# Side-chain swaps in a nanobody directed at ZraR

The nanobody covers a surface of the bacterial transcriptional regulatory protein ZraR that is made largely of loops, with parts of neighbouring helices. This surface mixes nonpolar side chains with exposed backbone groups. None of these binders has been made or assayed; structures and outcomes alike are computed.

Target sequence: MRFEGWRLLVIEDDPDGREVLIRIFRHYNIWVNVVKTAEEALEALRQDAYTAIVIDLALPGMDGWTFLSRLRAMHVLTPCFAITAYHSSDVAVKAIRSGFIGYMPKPIEAGAFVRELERVLAPT

Starting nanobody: QVKLEESGGGLVQAGRSLRLSCAASEHTVRILTMGWFRQAPGKERESVAVILIANGITSYADSVKGRFTISRDNAKKTLYLQMNSLKPEDTAVYYCAAYVVTPPPSQSWGQGTQVTVSS

Predicted complex (target, then binder):
């Protein structure tokens, strides 16, 4: 009920990172599709609609910055939430200025992450 | 589906300003993201400005930064684009778009409003 109707698309190339995210979302009963690459995410978006996209900024190949730019060039307004191992105010500012709806540094703290997703995706 | 209706387009001299409006007709849907796009004749539609409704974060195409401002009147559920210092290359049909979180999530488009900037 709390997350009723949520459909998240998650892009994370690291297997341990994917497992962490799957466990978090399962705990909160949040439906998720997890893919390994930005290219796989673009294919998923051609087939389904999502409440939001969660993407690691530091992906091999098409990174998260390029992915957001590509979505907007494709006229897609689906909100994107950034996660990254880089922990600096410069990255946070750049993420917001680039148009990510939110930002979460790794390591992911489950409660804080889900509260932040809820804050930006389900405003009162 | 939310219905979007743009207005405020027209013919304007370079250097002048216009303000576009986009009214959303459905108030029962929750909108997450809104944006303005434009399409010049013979060119592909391009993103101009995006606003994230929950936190008001805006982003702009490089070609319009410092000249255009996207904003939203939450009470009227109206999206605006203030276009200052207009250039002939800003000539295009401008489209409003909205991303809504009804199951399933979906994106809706307005019909467009013509902006023509003369030198």

Numbering is sequential along each chain and follows no antibody scheme. Each trial modifies the parent sequence, meaning the best design so far.

## Trial 1: R30→V + T33→W

Carrying R30→V + T33→W, the modelled complex appears far less stable than that of the starting sequence. In the parent's CDR1, R30 hydrogen-bonds to the backbone of target L121, and T33 to that of target L77. Valine cannot keep the former bond and tryptophan may crowd its site, but the variant has no reliable pose to confirm this.

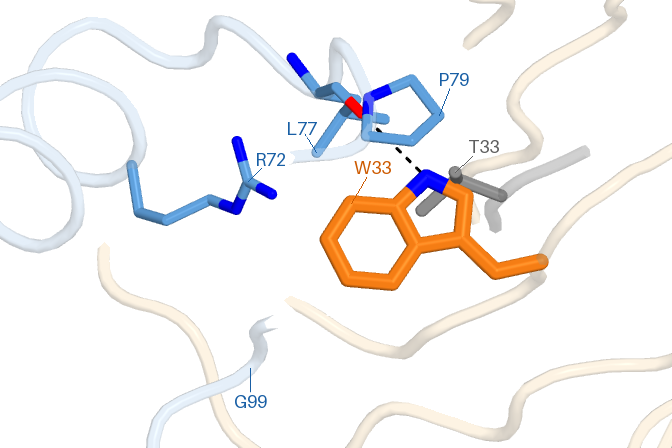
T33→W near target R72, L77 and P79, with the old side chain gray, the new one orange and target residues blue. In every panel, a dashed line is a polar contact in that particular model; the text follows the consensus of the predictions, so the two can differ.

## Trial 2: N55→G + I57→L + S59→A

The predicted affinity of the N55→G + I57→L + S59→A variant comes out far behind the parent's. In CDR2, N55 bonds to the backbone of target I101, I57 rests on target I96, and S59 makes only marginal contact. The variant cannot be placed with confidence, leaving the cause unresolved.

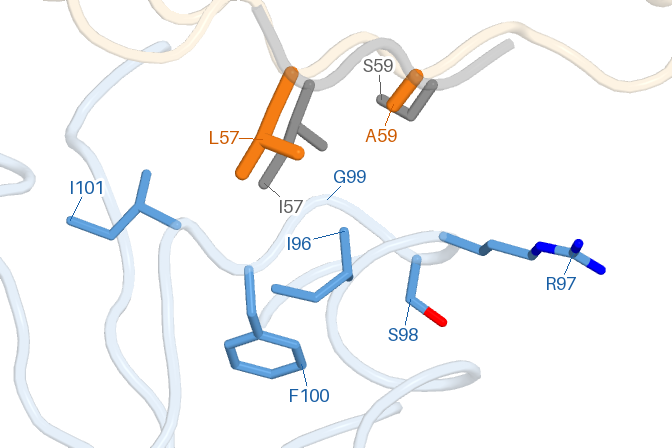
I57→L and S59→A beside target residues I96 through I101.

## Trial 3: A98→S + Y99→R

With A98→S + Y99→R, predicted binding goes down sharply. In CDR3, position 98 grazes target L77 as either residue. Arginine keeps the tyrosine's hydrogen bonds to target T78 and the Y50 backbone but loses contact with target P79, suggesting that a ring suits this site better than a flexible, charged chain.

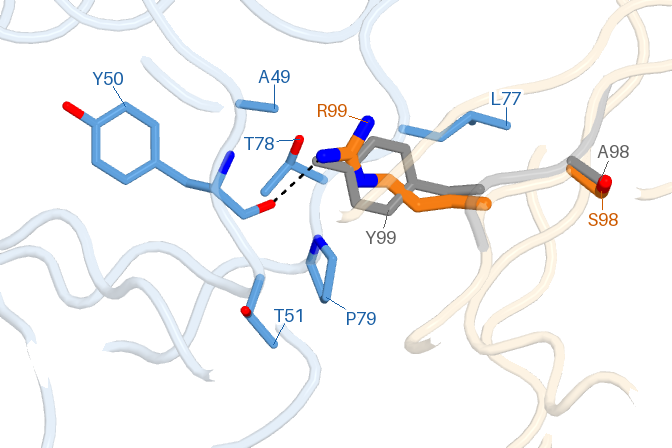
Y99→R and A98→S with target Y50, L77, T78 and P79.

## Trial 4: V50→I + A97→L

Against the target, the V50→I + A97→L form is predicted to perform worse than the parent. Binder I50 adds contact with target R72, and binder L97 settles against target L77. However, binder T33 and N55 lose their bonds to the target backbone, so the added bulk may displace neighbouring contacts.

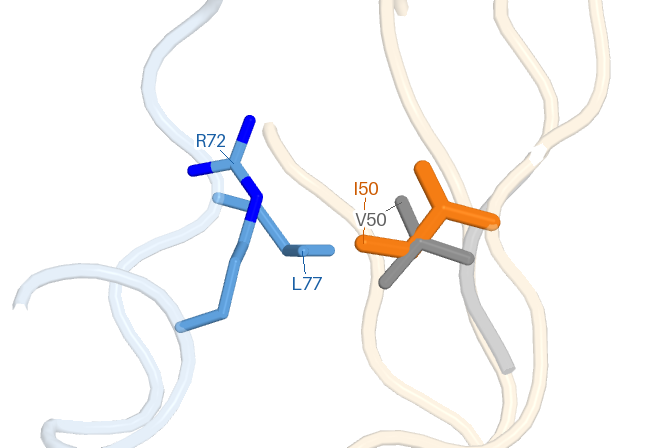
V50→I beside target R72 and L77.

## Trial 5: V50→Y + V101→P

Carrying V50→Y + V101→P, the computed complex appears less stable than the parent's. The new tyrosine hydrogen-bonds to target R72 and the G99 backbone, while proline largely gives up valine's contact with target T51. Binder A54 also leaves target V120, and binder Y99 loses its bond to target T78. These losses apparently outweigh the gains.

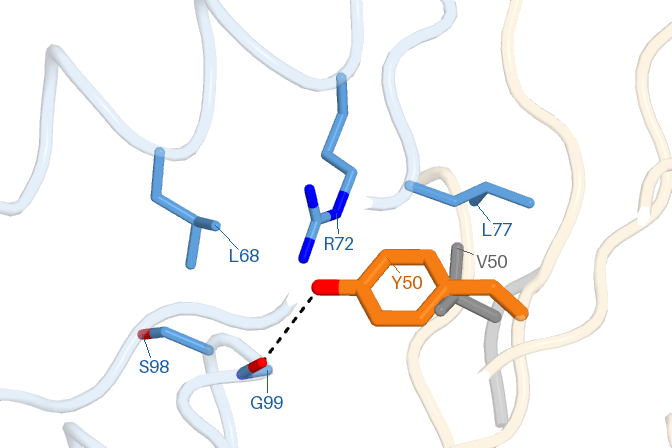
V50→Y among target R72, L77 and G99.

## Trial 6: L52→I + Y99→H

The predicted affinity of the L52→I + Y99→H variant comes out ahead, and it becomes the parent sequence. Binder I52 preserves contact with target I101. Histidine still lies against target L77, T78 and P79 and bonds to the Y50 backbone, but trades the T78 bond for one to the target T51 backbone. Binder P103 and P105 gain contact with target G5 and R7, respectively. The smaller polar ring may fit these loops better, although neither swap is isolated.

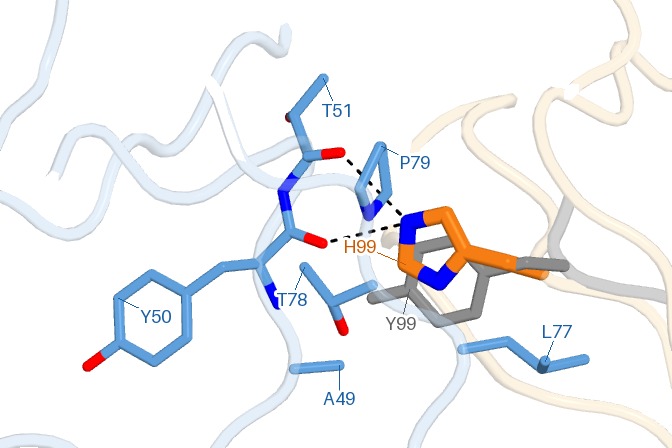
Y99→H with target Y50, T51, L77, T78 and P79.

## Trial 7: I57→L + V101→Y + P105→A

With I57→L + V101→Y + P105→A, predicted binding falls steeply. Binder L57 stays on target I96, and Y101 adds a hydrogen bond to target W6. Alanine keeps proline's contact with target Y50 but loses R7 and A49; reduced packing and a looser CDR3 may contribute.

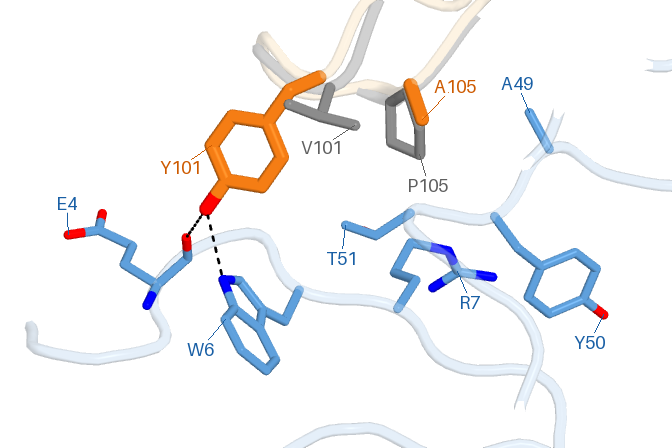
P105→A and V101→Y near target W6, R7, A49, Y50 and T51.

## Trial 8: R30→I + I57→V + P103→Q

The R30→I + I57→V + P103→Q form is predicted to perform better than the parent and replaces it. Binder I30 rests on target P123, giving up arginine's bond to the L121 backbone, which therefore seems dispensable. Binder V57 reaches target R97 as well as I96, and Q103 reaches target E4 as well as G5. The benefit could come from any of these.

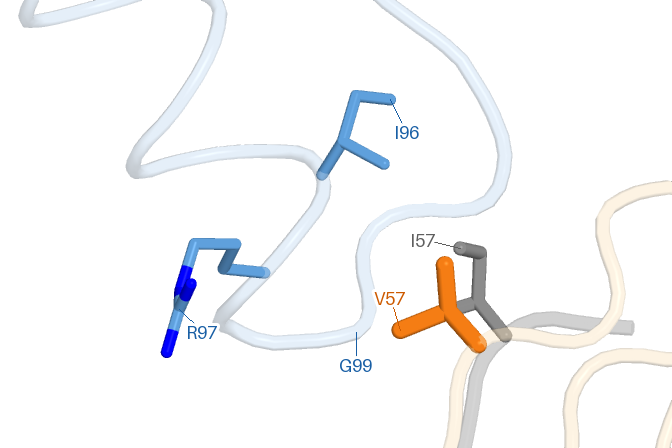
I57→V beside target I96, R97 and G99.

## Trial 9: I52→D + A97→I

Carrying I52→D + A97→I, the modelled complex appears far less stable. In the parent, I52 lies against target G99 and I101, and A97 skims target L77. No dependable pose emerges, so charge at a nonpolar contact and crowding by isoleucine remain only plausible explanations.

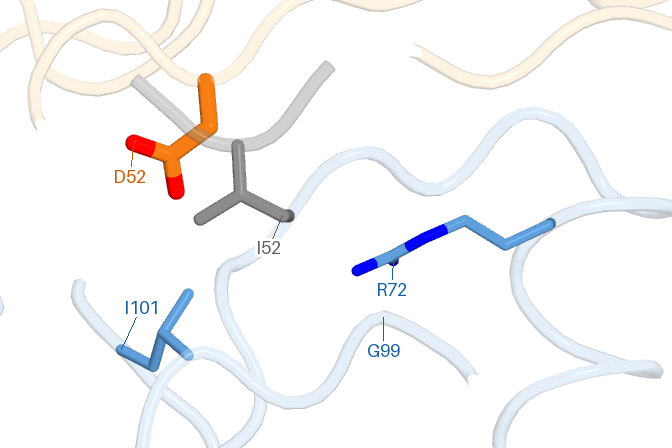
I52→D near target R72, G99 and I101.

## Trial 10: L32→A + A54→V + Q103→P

The computed affinity of the L32→A + A54→V + Q103→P variant comes out ahead, and all three swaps are carried forward. Binder A32 retains target P79 but releases L121, which binder V101 now contacts. Binder V54 offers more nonpolar surface to target I101 and V120, while the restored P103 keeps target G5 and drops E4. The nonpolar surfaces may fit together better overall.

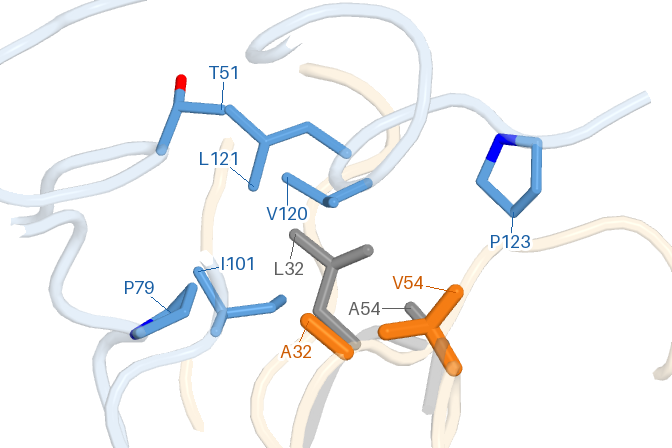
L32→A and A54→V with target P79, I101, V120 and L121.

## Trial 11: A32→G + I52→S + V101→S

With A32→G + I52→S + V101→S, expected binding drops greatly. Glycine loses target P79, binder S52 scarcely reaches target I101, and binder S101 only brushes target T51 and L121. Binder H99 also loses its bond to T51. Stripping away nonpolar contact is the likely cost.

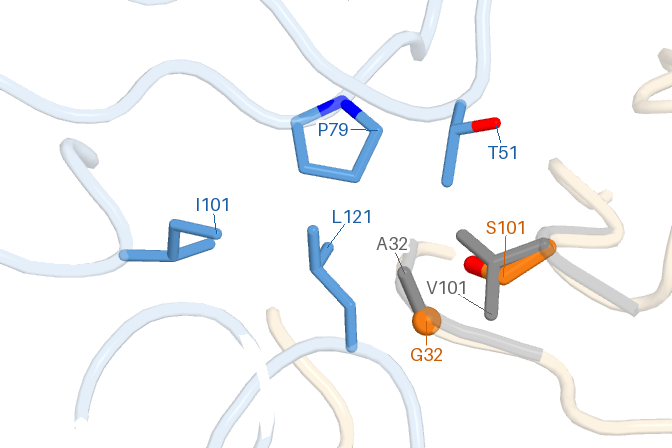
V101→S and A32→G near target T51, P79, I101 and L121.

## Trial 12: I52→Q + Q107→Y

The I52→Q + Q107→Y form is predicted to perform far worse than the parent. Binder Q52 gains a bond to the target G99 backbone. Binder Y107 bonds to the backbone of target L77 and T78, whereas glutamine engages H75 and L77. Binder H99 loses its bond to target T51 and V57 leaves target R97, suggesting that the new bonds come with a poorer overall fit.

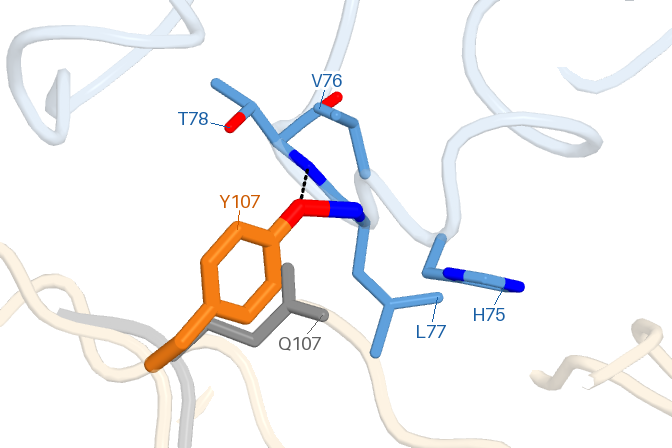
Q107→Y beside target H75, V76, L77 and T78.

## Trial 13: A97→L + V101→M + P105→G

Carrying A97→L + V101→M + P105→G, the computed complex appears much less stable. Leucine meets target L77, and methionine retains target T51 and L121. Glycine largely forfeits proline's contacts with target R7, Y50 and T51, and binder H99 loses its bond to Y50. A more flexible CDR3 may be partly responsible.

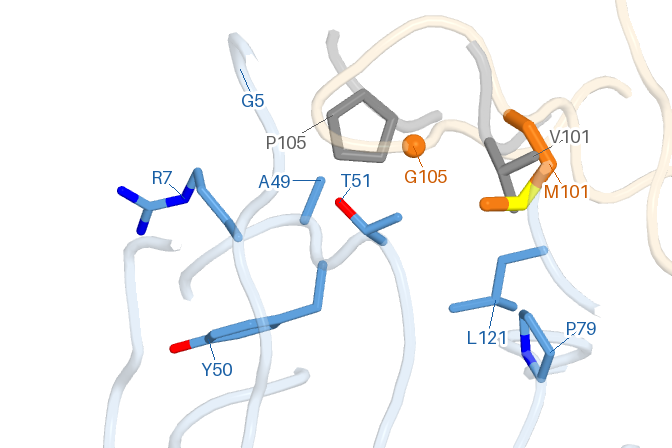
V101→M and P105→G with target R7, Y50, T51 and L121.

## Trial 14: T33→N + N55→T + P103→N

The predicted affinity of the T33→N + N55→T + P103→N variant falls far behind. In the parent, T33 both touches and bonds to target L77, P103 rests on target G5, and N55 is now peripheral. Without a trustworthy pose, the contacts cannot explain the loss.

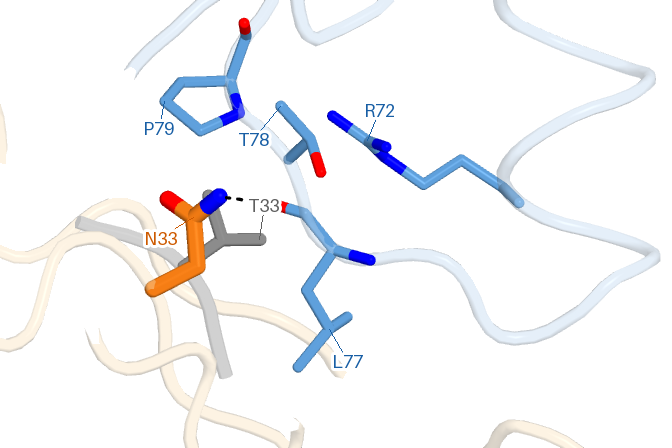
T33→N near target R72, L77, T78 and P79.

## Trial 15: A32→V + Q107→L

With A32→V + Q107→L, modelled binding goes down sharply. Valine maintains contact with target P79. Leucine stays against target L77 but cannot reproduce glutamine's bonds to the H75 and L77 backbone. As in trial 12, this points to a role for the amide, though the accompanying swap may also matter.

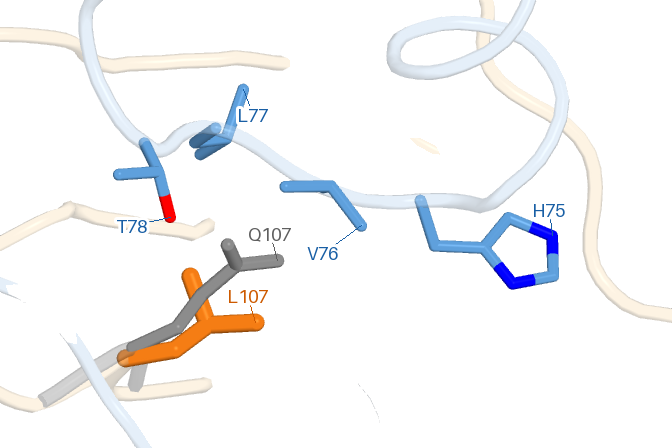
Q107→L beside target H75, V76, L77 and T78.

## Trial 16: G35→Y + V57→I + P105→F

The G35→Y + V57→I + P105→F form is expected to perform far worse than the parent. Before the swaps, binder G35 lies near target L77, V57 on target I96 and R97, and P105 on target R7, Y50 and T51. The aromatic replacements may not fit, but the variant's placement is too uncertain to tell.

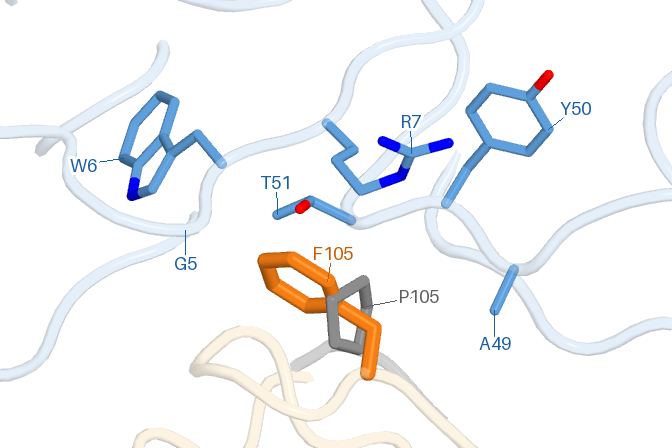
P105→F among target R7, A49, Y50 and T51.

## Trial 17: I30→T + T33→I

Carrying I30→T + T33→I, the modelled complex appears about as stable as that of the parent, which is retained. Binder T30 largely loses contact with target A122. Binder I33 gives up the backbone bond to target L77 but touches both L77 and P79, while binder A32 leaves P79. Nonpolar contact may compensate for the missing bond.

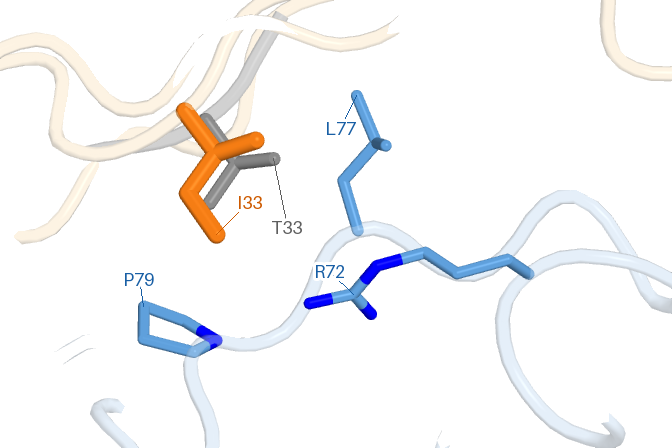
T33→I near target R72, L77 and P79.

## Trial 18: N55→V + A97→S + V101→A

The computed affinity of the N55→V + A97→S + V101→A variant comes out far behind. Binder positions 55 and 97 remain marginal contacts. Alanine hardly reaches valine's partners, target T51 and L121, while binder V54 leaves target I101 and H99 loses its bond to target Y50. The shorter side chain may leave this region underfilled.

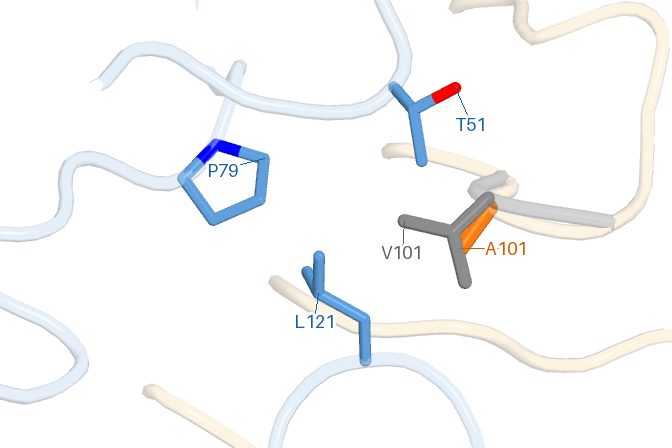
V101→A with target T51, P79 and L121.

## Final design

The best design comes from trial 10 and differs from the start by R30→I + L32→A + L52→I + A54→V + I57→V + Y99→H. It is predicted to bind far better than the starting nanobody, with a confidently modelled interface.

Final sequence: QVKLEESGGGLVQAGRSLRLSCAASEHTVIIATMGWFRQAPGKERESVAVIIIVNGVTSYADSVKGRFTISRDNAKKTLYLQMNSLKPEDTAVYYCAAHVVTPPPSQSWGQGTQVTVSS

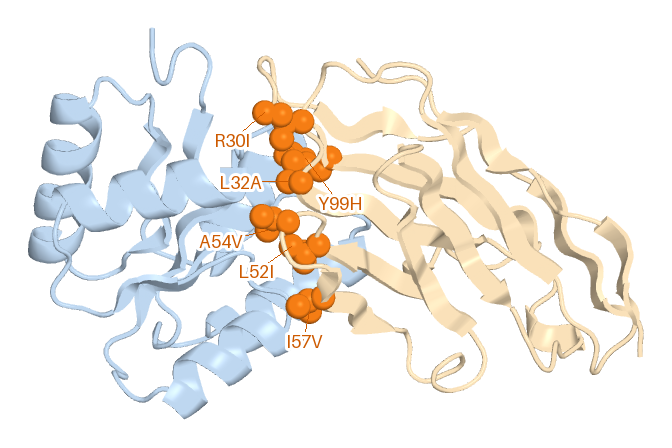
The final complex, with the target pale blue, the binder pale orange and side chains that differ from the start as orange spheres.

## What the predictions favor

The interface centres on the target loop from H75 to P79, held by binder T33, V50, H99 and Q107 with framework residues F37, R45 and W109. Because swaps come in groups, preferences at single positions are inferences.

The predictions favor histidine at binder position 99 and glutamine at 107, both bonding to exposed target backbone. Around them, compact nonpolar residues fare best: A32 on target P79, I52 and V54 on target I101, V57 on target I96 and R97, V101 on target T51 and L121, and P105 on target R7 and Y50. Binder position 33 accepts the β-branched threonine or isoleucine, and position 30 appears permissive.

The predictions disfavor polar residues at binder position 52, extra bulk at 35 or 50, and the tested replacements of N55, A97, V101, P105 and Q107. They also argue against adding hydrogen bonds at the expense of existing packing and backbone contacts.